Side-chain substitutions in a minibinder for ADP-ribose pyrophosphatase

The target is an archaeal ADP-ribose pyrophosphatase: MRPFACDMILVENGKILLVKRGREPFKGEWAVPGGRIEDNETAEECAKREMKEETGLDVEPITFTGLYSDPNRDPRGIIVAAFLVKRTGGEVRAGDDADEARWFELHNLPKLCTDHGRIVRDAIRHLQ

The starting binder, which serves as the first template, is: LETHISKKDFQKYVNLVKQIAEERSGMKIDEKDLEKFLNIFRFPLAQAVGNPEKAQEVLEQFADVFIEAVRIAEAEEQ

In silico complex, binder last:
């Protein structure tokens, strides 16, 4: 079965938190924080764990915003579950797998890897 | 927001997604594989049951994604 991952969309004060990838594939590109779901965890558990690992933040998933399974979206074959999350604690810092974590204005996003641009646009519709 | 689903309700939704997937694909769906898939996504499933107007759409999405995941895995075995 294809691997599953979670992507977490955190929006505060009109800005989204993104991470700059520190490893291949897509090293040096901006991405939504995320990571692979492990064998013994749910997508919700993965979202909390990966967000803490990649950004230092404690979060709570609030809204499931979509499932992204296009076979060409990611060369690794990864299927993504995307969540809007809210911060419940912690302070932003880049984790071991990312070179940087940074807030971007929603109307001035950098180029994002894979289909993350679509993932972000879909998630933002849930904030209206 | 709905974040919990009972064991009884979970099995109900496994059965509904299985039915949709078999109708759409013409495939016989392995219930154990589908249960594993849906258990990973318990939070999205719980949100679906909390919004009846969108529940069918979400169940159909899970069915379509499961079909695609199974078909791609079968192609890779060859």
């Amino acid at each position: 079965m294809r691997p599953f991952a979670c992507d977490m969309i955190l929006v505060e004060n009109g800005k989204i938190l993104l991470v700059k990838r520190g490893r291949e594939p897509f090293k040096g590109e901006w991405a939504v924080p995320g990571g692979r779901i492990e064998d013994n965890e749910t997508a919700e558990e993965c979202a909390k764990r990966e967000m803490k690992e990649e950004t230092g933040l404690d979060v709570e998933p609030i809204t499931f915003t979509g499932l992204y399974s296009d076979p060409n979206r990611d060369p690794r074959g990864i299927i993504v579950a995307a969540f809007l999350v809210k911060r419940t604690g912690g302070e932003v810092r880049a984790g071991d797998d990312a070179d940087e974590a940074r807030w971007f204005e929603l109307h001035n996003l950098p180029k994002l890897c894979t289909d993350h641009g679509r993932i972000v646009r879909d998630a933002i519709r849930h904030l209206q | 927001l709905e974040t919990h689903i009972s064991k009884k309700d979970f099995q109900k939704y496994v059965n509904l997604v299985k039915q949709i997937a078999e109708e759409r694909s013409g495939m016989k769906i392995d219930e154990k594989d589908l249960e594993k898939f849906l258990n990973i996504f318990r939070f999205p499933l719980a949100q679906a049951v909390g919004n009846p107007e969108k529940a069918q759409e979400v169940l159909e999405q899970f069915a379509d994604v499961f079909i695609e995941a199974v078909r791609i895995a079968e192609a890779e075995e060859q």

Every structure and outcome here reflects how a computational model sees the interface, and none comes from a laboratory measurement.

What does E68V do, given that binder Glu68 lies against target Ser69 and hydrogen-bonds to it? Computed binding holds about level, and the template is kept. Val68 cannot form the bond and only grazes Ser69, while binder Gln61 picks up contact with target Leu67. The lost bond probably contributes little.

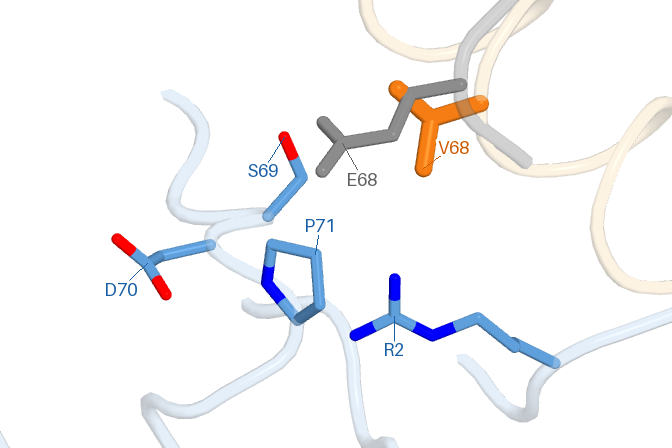
E68V with the old side chain in gray, the new one in orange, and target Arg2, Ser69, Asp70 and Pro71 in blue. Throughout, dashed lines are the polar contacts of just the one model drawn; the text counts only contacts that most of the models share.

How do F37L and F41N fare together, when binder Phe37 touches target Phe4 and binder Phe41 sits among target Phe4, Ile37, Ala43, Leu67 and Ala81? The variant is predicted to bind about as well as the template, which stays. Leu37 still meets Phe4, but Asn41 only brushes Phe4, Ala43 and Ala81. The contacts do not explain why losing so much nonpolar packing is tolerated.

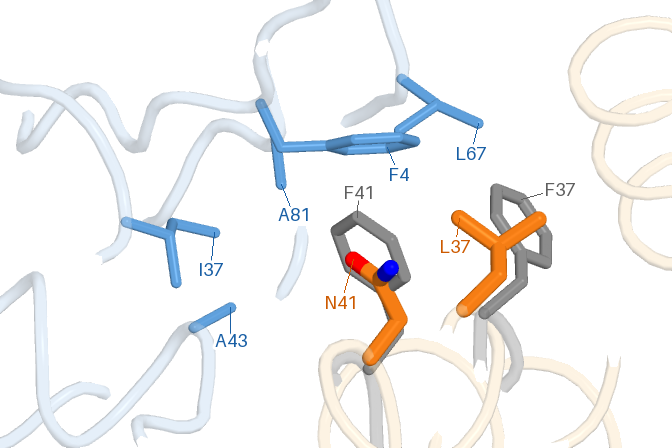
F41N and F37L beside target Phe4, Ile37, Ala43, Leu67 and Ala81.

What happens when I72V shortens binder Ile72, which rests on target Arg2 and Pro71 from helix 3? Computed binding goes up, and this variant becomes the template. Val72 keeps only the Arg2 contact, and binder Ala69 now reaches target Met1. The smaller side chain may let the helix settle differently against the target's N-terminus.

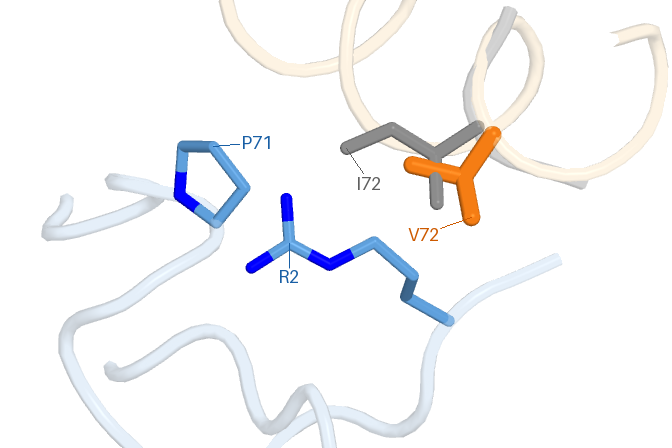
I72V next to target Arg2 and Pro71.

What follows from F41L and F43V in helix 2, where Phe41 fills the patch around target Phe4 and Ala81, and Phe43 meets target Glu44, Pro61, Ile62 and Phe83? The modelled interaction gets weaker, so neither is kept. Leu41 reaches just target Phe4 and Leu67, and Val43 just Glu44. Among other shifts, binder Gln47 loses its hydrogen bond to the Ile62 backbone. The smaller side chains probably cover this largely nonpolar surface less well, though their effects cannot be separated.

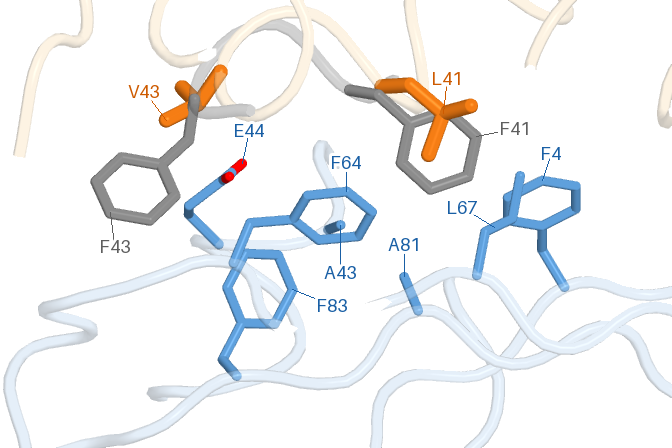
F41L and F43V among target Phe4, Ala43, Glu44, Phe64, Leu67, Ala81 and Phe83.

How does the binder respond to L1I, at a loop residue touching target Ile62, combined with F41S, at the ring lying on target Phe4, Ile37, Ala43, Leu67 and Ala81? It is a far poorer predicted binder, and the template stands. The model cannot place it reliably, so there are no new contacts to read. A small polar serine may suit that patch badly, but asparagine is tolerated there alongside F37L, so the cause is uncertain.

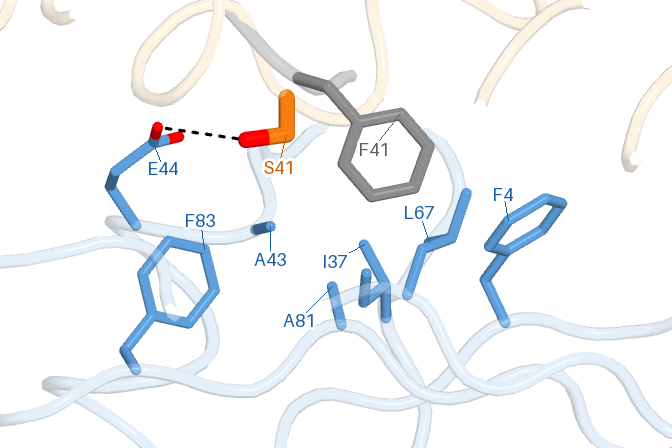
F41S with target Phe4, Ile37, Ala43, Leu67, Ala81 and Phe83.

What comes of A69Q, where binder Ala69 in helix 3 touches target Met1 and shares a backbone hydrogen bond with target Arg2? The variant is predicted to bind far more tightly and takes over as the template. Gln69 lies along target Met1, Arg2 and Phe4 and hydrogen-bonds to the Arg2 backbone. Binder Glu76 also bonds to the Met1 backbone, although binder Val65 loses some contacts. Glutamine's length and polar tip likely suit the exposed backbone of this terminal segment.

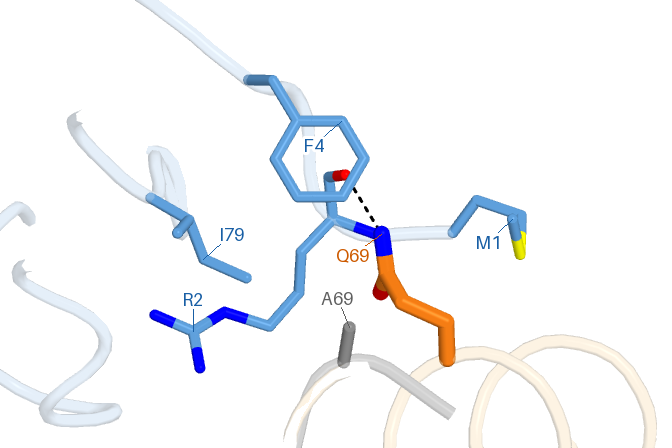
A69Q near target Met1, Arg2, Phe4 and Ile79.

Does anything change with V65I, which enlarges a helix 3 residue in contact with target Phe4 and Leu67? The modelled interaction is about as strong as before, and the template keeps valine. Ile65 holds both contacts and adds target Ser69, apparently too small a gain to matter here.

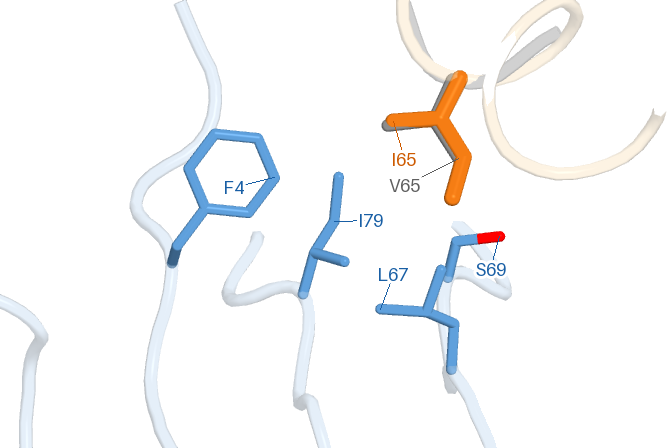
V65I facing target Phe4, Leu67, Ser69 and Ile79.

What is the effect of Q61F, given that binder Gln61 in helix 3 leans on target Leu67 and hydrogen-bonds to its backbone? Computed binding goes down sharply, and the substitution is dropped. Phe61 still touches Leu67, but its ring cannot make the bond. The likely cost is a backbone group on the target strand left without its partner, perhaps along with awkward bulk.

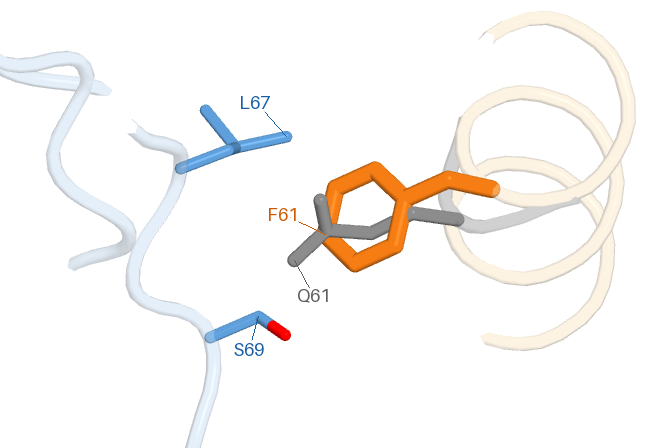
Q61F beside target Leu67 and Ser69.

What about A73V, at a binder alanine in helix 3 that touches target Met1? Predicted binding is essentially unchanged, and so is the template. Val73 meets the same methionine and nothing new, which suggests that the extra carbons have little to do.

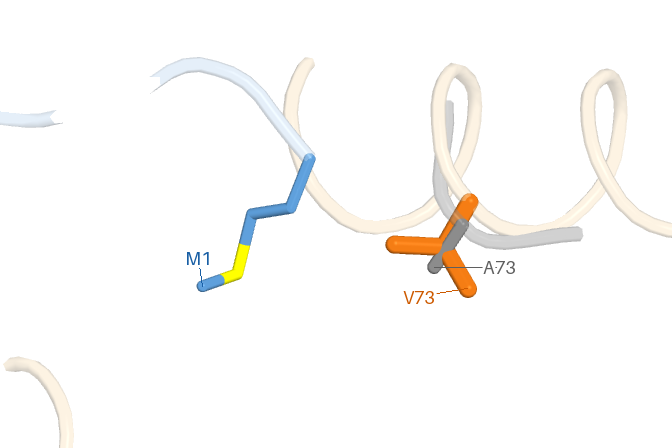
A73V next to target Met1.

How do V58L and V72I work out in helix 3, where Val58 has no lasting target contact and Val72 now touches target Met1? The modelled interaction gets stronger, and both enter the template. Leu58 reaches target Phe64, and Ile72 touches Met1 and Arg2. Leucine against an aromatic ring is a plausible source of the gain, especially as valine is preferred at 72 in the starting binder, but neither substitution is tested alone in this setting.

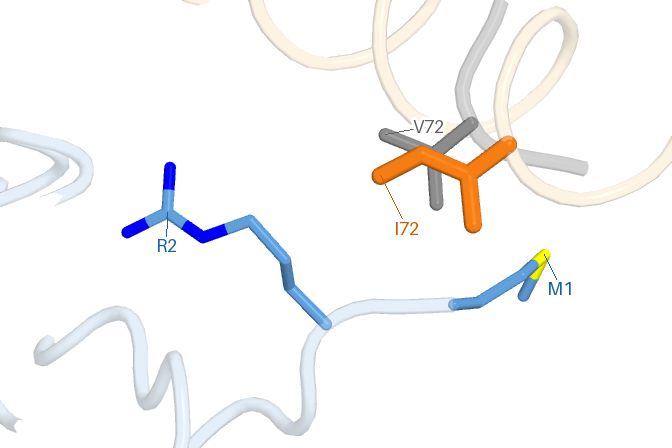
V72I with target Met1 and Arg2.

What results from E2P, A48V and V65I together, when binder Glu2 in the opening loop and Ala48 in helix 2 make no consistent target contact, and Val65 now touches only target Phe4? This is a better predicted binder, and it becomes the template. Ile65 spans target Phe4, Leu67, Ser69 and Ile79, while Pro2 and Val48 still lack regular partners. Fuller packing at 65 may help, but V65I alone is neutral in an earlier template, so indirect effects of the other two are also possible.

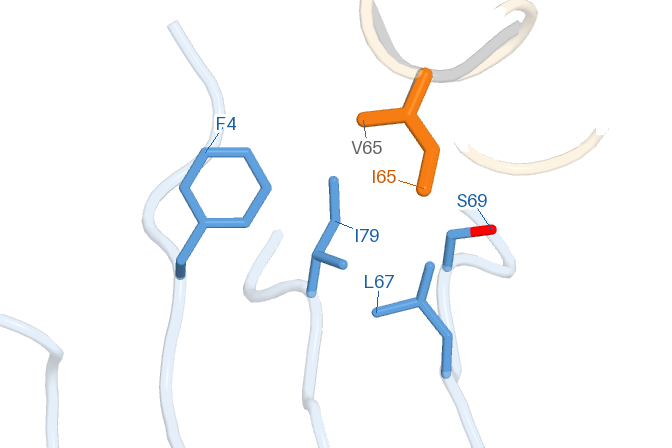
V65I amid target Phe4, Leu67, Ser69 and Ile79.

Binder Phe41 now touches target Phe4, Ala43 and Ala81, binder Phe43 covers target Glu44, Pro61 through Phe64 and Phe83, and binder Gln69 holds target Met1 and Arg2. What do F41M, F43R and Q69W do to this arrangement? The variant is predicted to bind far more weakly and is set aside. Arg43 forms a salt bridge with Glu44 and bonds to the Pro61 backbone, but leaves Ile62 through Phe64. Met41 loses Ala43, and Trp69 touches Met1 and Phe4 with no bond to Arg2. The new polar links apparently cannot repay the combined losses.

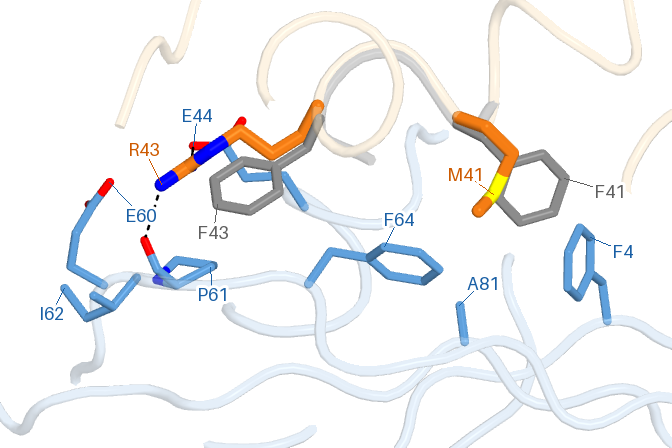
F43R and F41M with target Phe4, Glu44, Pro61, Ile62, Phe64 and Ala81.

Does N39L matter, at a helix 2 residue that only skims target Thr42? Computed binding stays much the same, and the template retains asparagine. Leu39 is just as peripheral. Binder Arg42 gains contact with Thr42 and salt bridges to target Glu44 and Glu45, which may add little because water competes for surface charges.

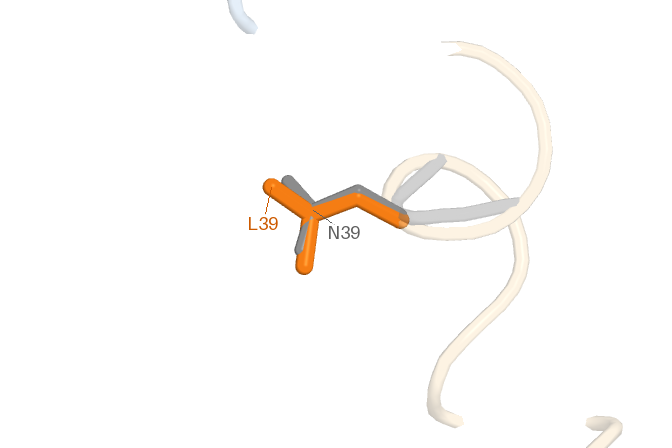
N39L, with no target residue near enough to be drawn.

Binder Gln47 hydrogen-bonds to the backbone of target Ile62 and Phe64, binder Gln61 does so at target Leu67, and binder Phe41 rests on target Phe4, Ala43 and Ala81. Where do F41N, Q47W and Q61I lead? The modelled interaction gets far weaker, and the template is unchanged. No dependable bound arrangement emerges. Since F41N is tolerated in an earlier variant, removing both backbone-binding amides is the likelier cause, though this variant cannot prove it.

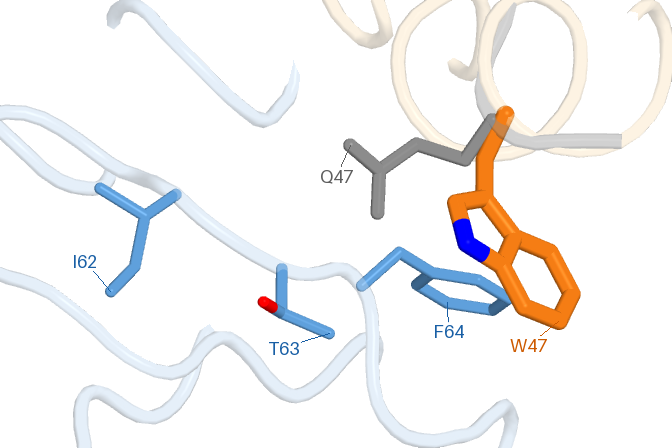
Q47W laid onto the template's pose, beside target Ile62, Thr63 and Phe64.

What if Q47N alone shortens that helix 2 glutamine, which touches target Thr63 and Phe64 besides making its backbone bonds? The variant is a comparable predicted binder, so Gln47 stays. Asn47 keeps the contact and the bond with Phe64 while letting go of target Ile62 and Thr63. An amide that still reaches the strand seems to be enough.

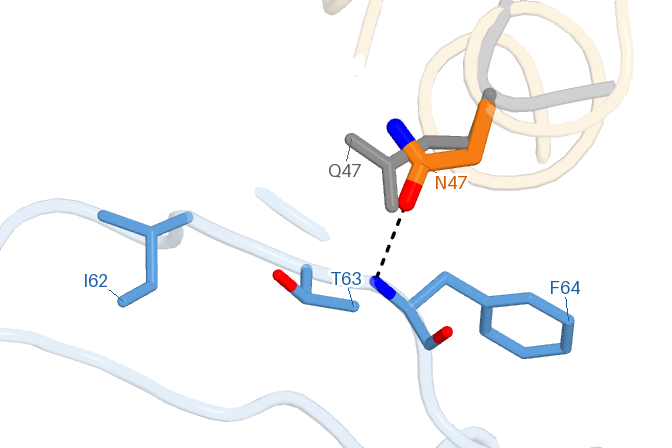
Q47N along target Ile62, Thr63 and Phe64.

How does I65Y play out, with binder Ile65 nestled among target Phe4, Leu67, Ser69 and Ile79? Computed binding goes down steeply, and isoleucine remains. Tyr65 touches only Phe4 and Ile79. Elsewhere, binder Phe41 loses target Ala81, and binder Ile72 shifts from target Arg2 to Met1. A site that accepts valine and isoleucine is probably too tight for tyrosine, which then displaces its neighbours.

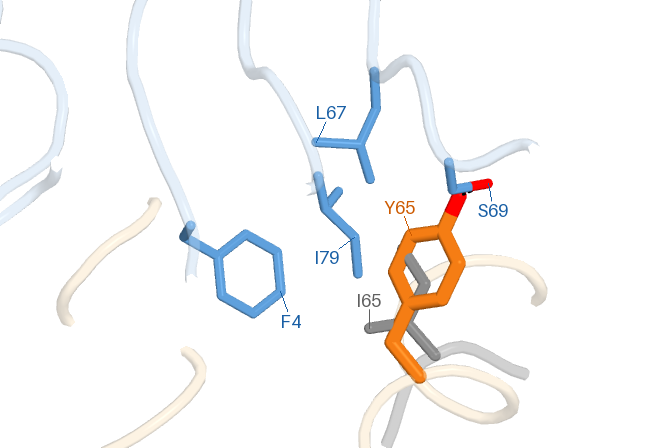
I65Y among target Phe4, Leu67, Ser69 and Ile79.

What do F41I and P44F bring to helix 2, where Phe41 contacts target Phe4, Ala43 and Ala81, and Pro44 sits against target Phe64 and Phe83? The result is a much poorer predicted binder, and neither is carried forward. Ile41 has no persistent contact, Phe44 reaches only Phe64, and binder Phe43 and Gln47 no longer lie against that residue. A large ring in place of compact proline may prop the surfaces apart, although F41I could share the blame.

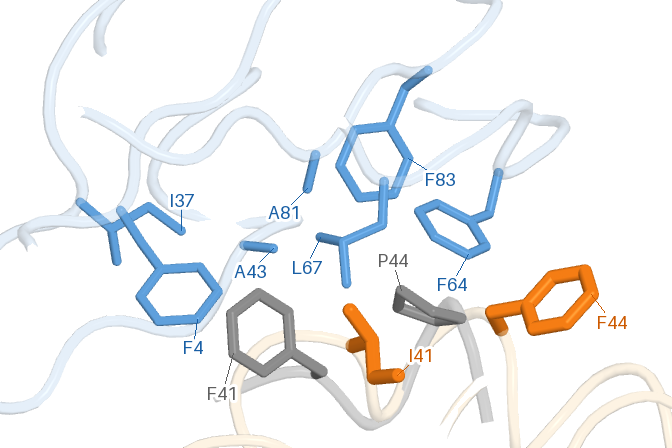
P44F and F41I with target Phe4, Ala43, Phe64, Ala81 and Phe83.

In helix 3, Leu58 touches target Phe64, Ile65 meets target Phe4, Leu67, Ser69 and Ile79, and Ile72 rests on target Arg2. What happens with L58H, I65Y and I72N? The variant is predicted to bind much more weakly, and the template stands. His58 stays on Phe64, Tyr65 touches Leu67 and hydrogen-bonds to Ser69, and Asn72 has no stable partner. Binder Phe41 also loses target Ala43 and Ala81. I65Y is very costly alone and could account for this, leaving the other two hard to judge.

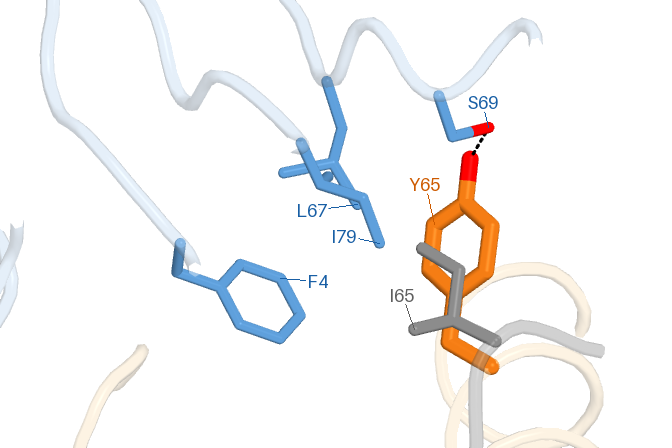
I65Y beside target Phe4, Leu67, Ser69 and Ile79.

The best design overall carries E2P, A48V, V58L, V65I and A69Q, has isoleucine back at 72, and is predicted to bind far more tightly than the start: LPTHISKKDFQKYVNLVKQIAEERSGMKIDEKDLEKFLNIFRFPLAQVVGNPEKAQELLEQFADIFIEQVRIAEAEEQ

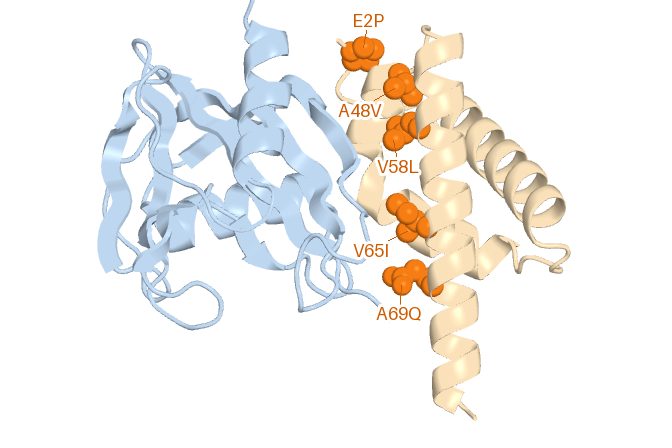
The whole final complex, with the target in pale blue, the binder in pale orange and side chains that differ from the start as orange spheres.

For this target, the predictions favor a binder that covers the nonpolar strand residues and offers amide side chains to the nearby backbone. The clearest cases are binder Gln69, at target Met1 and Arg2, and binder Gln61, at target Leu67. At binder position 47, either glutamine or asparagine serves the backbone of target Phe64.

Around these, the predictions favor nonpolar side chains of fitting size. Binder position 65 suits isoleucine or valine, facing target Phe4 and Leu67. Binder Phe43, Pro44 and Leu58 gather around target Phe64, though the evidence for them comes from combined substitutions. Phenylalanine is the safest choice at 41, despite one tolerated replacement, and valine and isoleucine each appear at 72 in improved variants.

The predictions argue against aromatic rings at 61 and 65 and, less certainly, against bulk at 44 or 69 and a small or charged residue at 43. The substitutions tried at 39, 68 and 73 make little difference, and an added salt bridge or hydrogen bond does not rescue computed binding in variants that also give up close packing.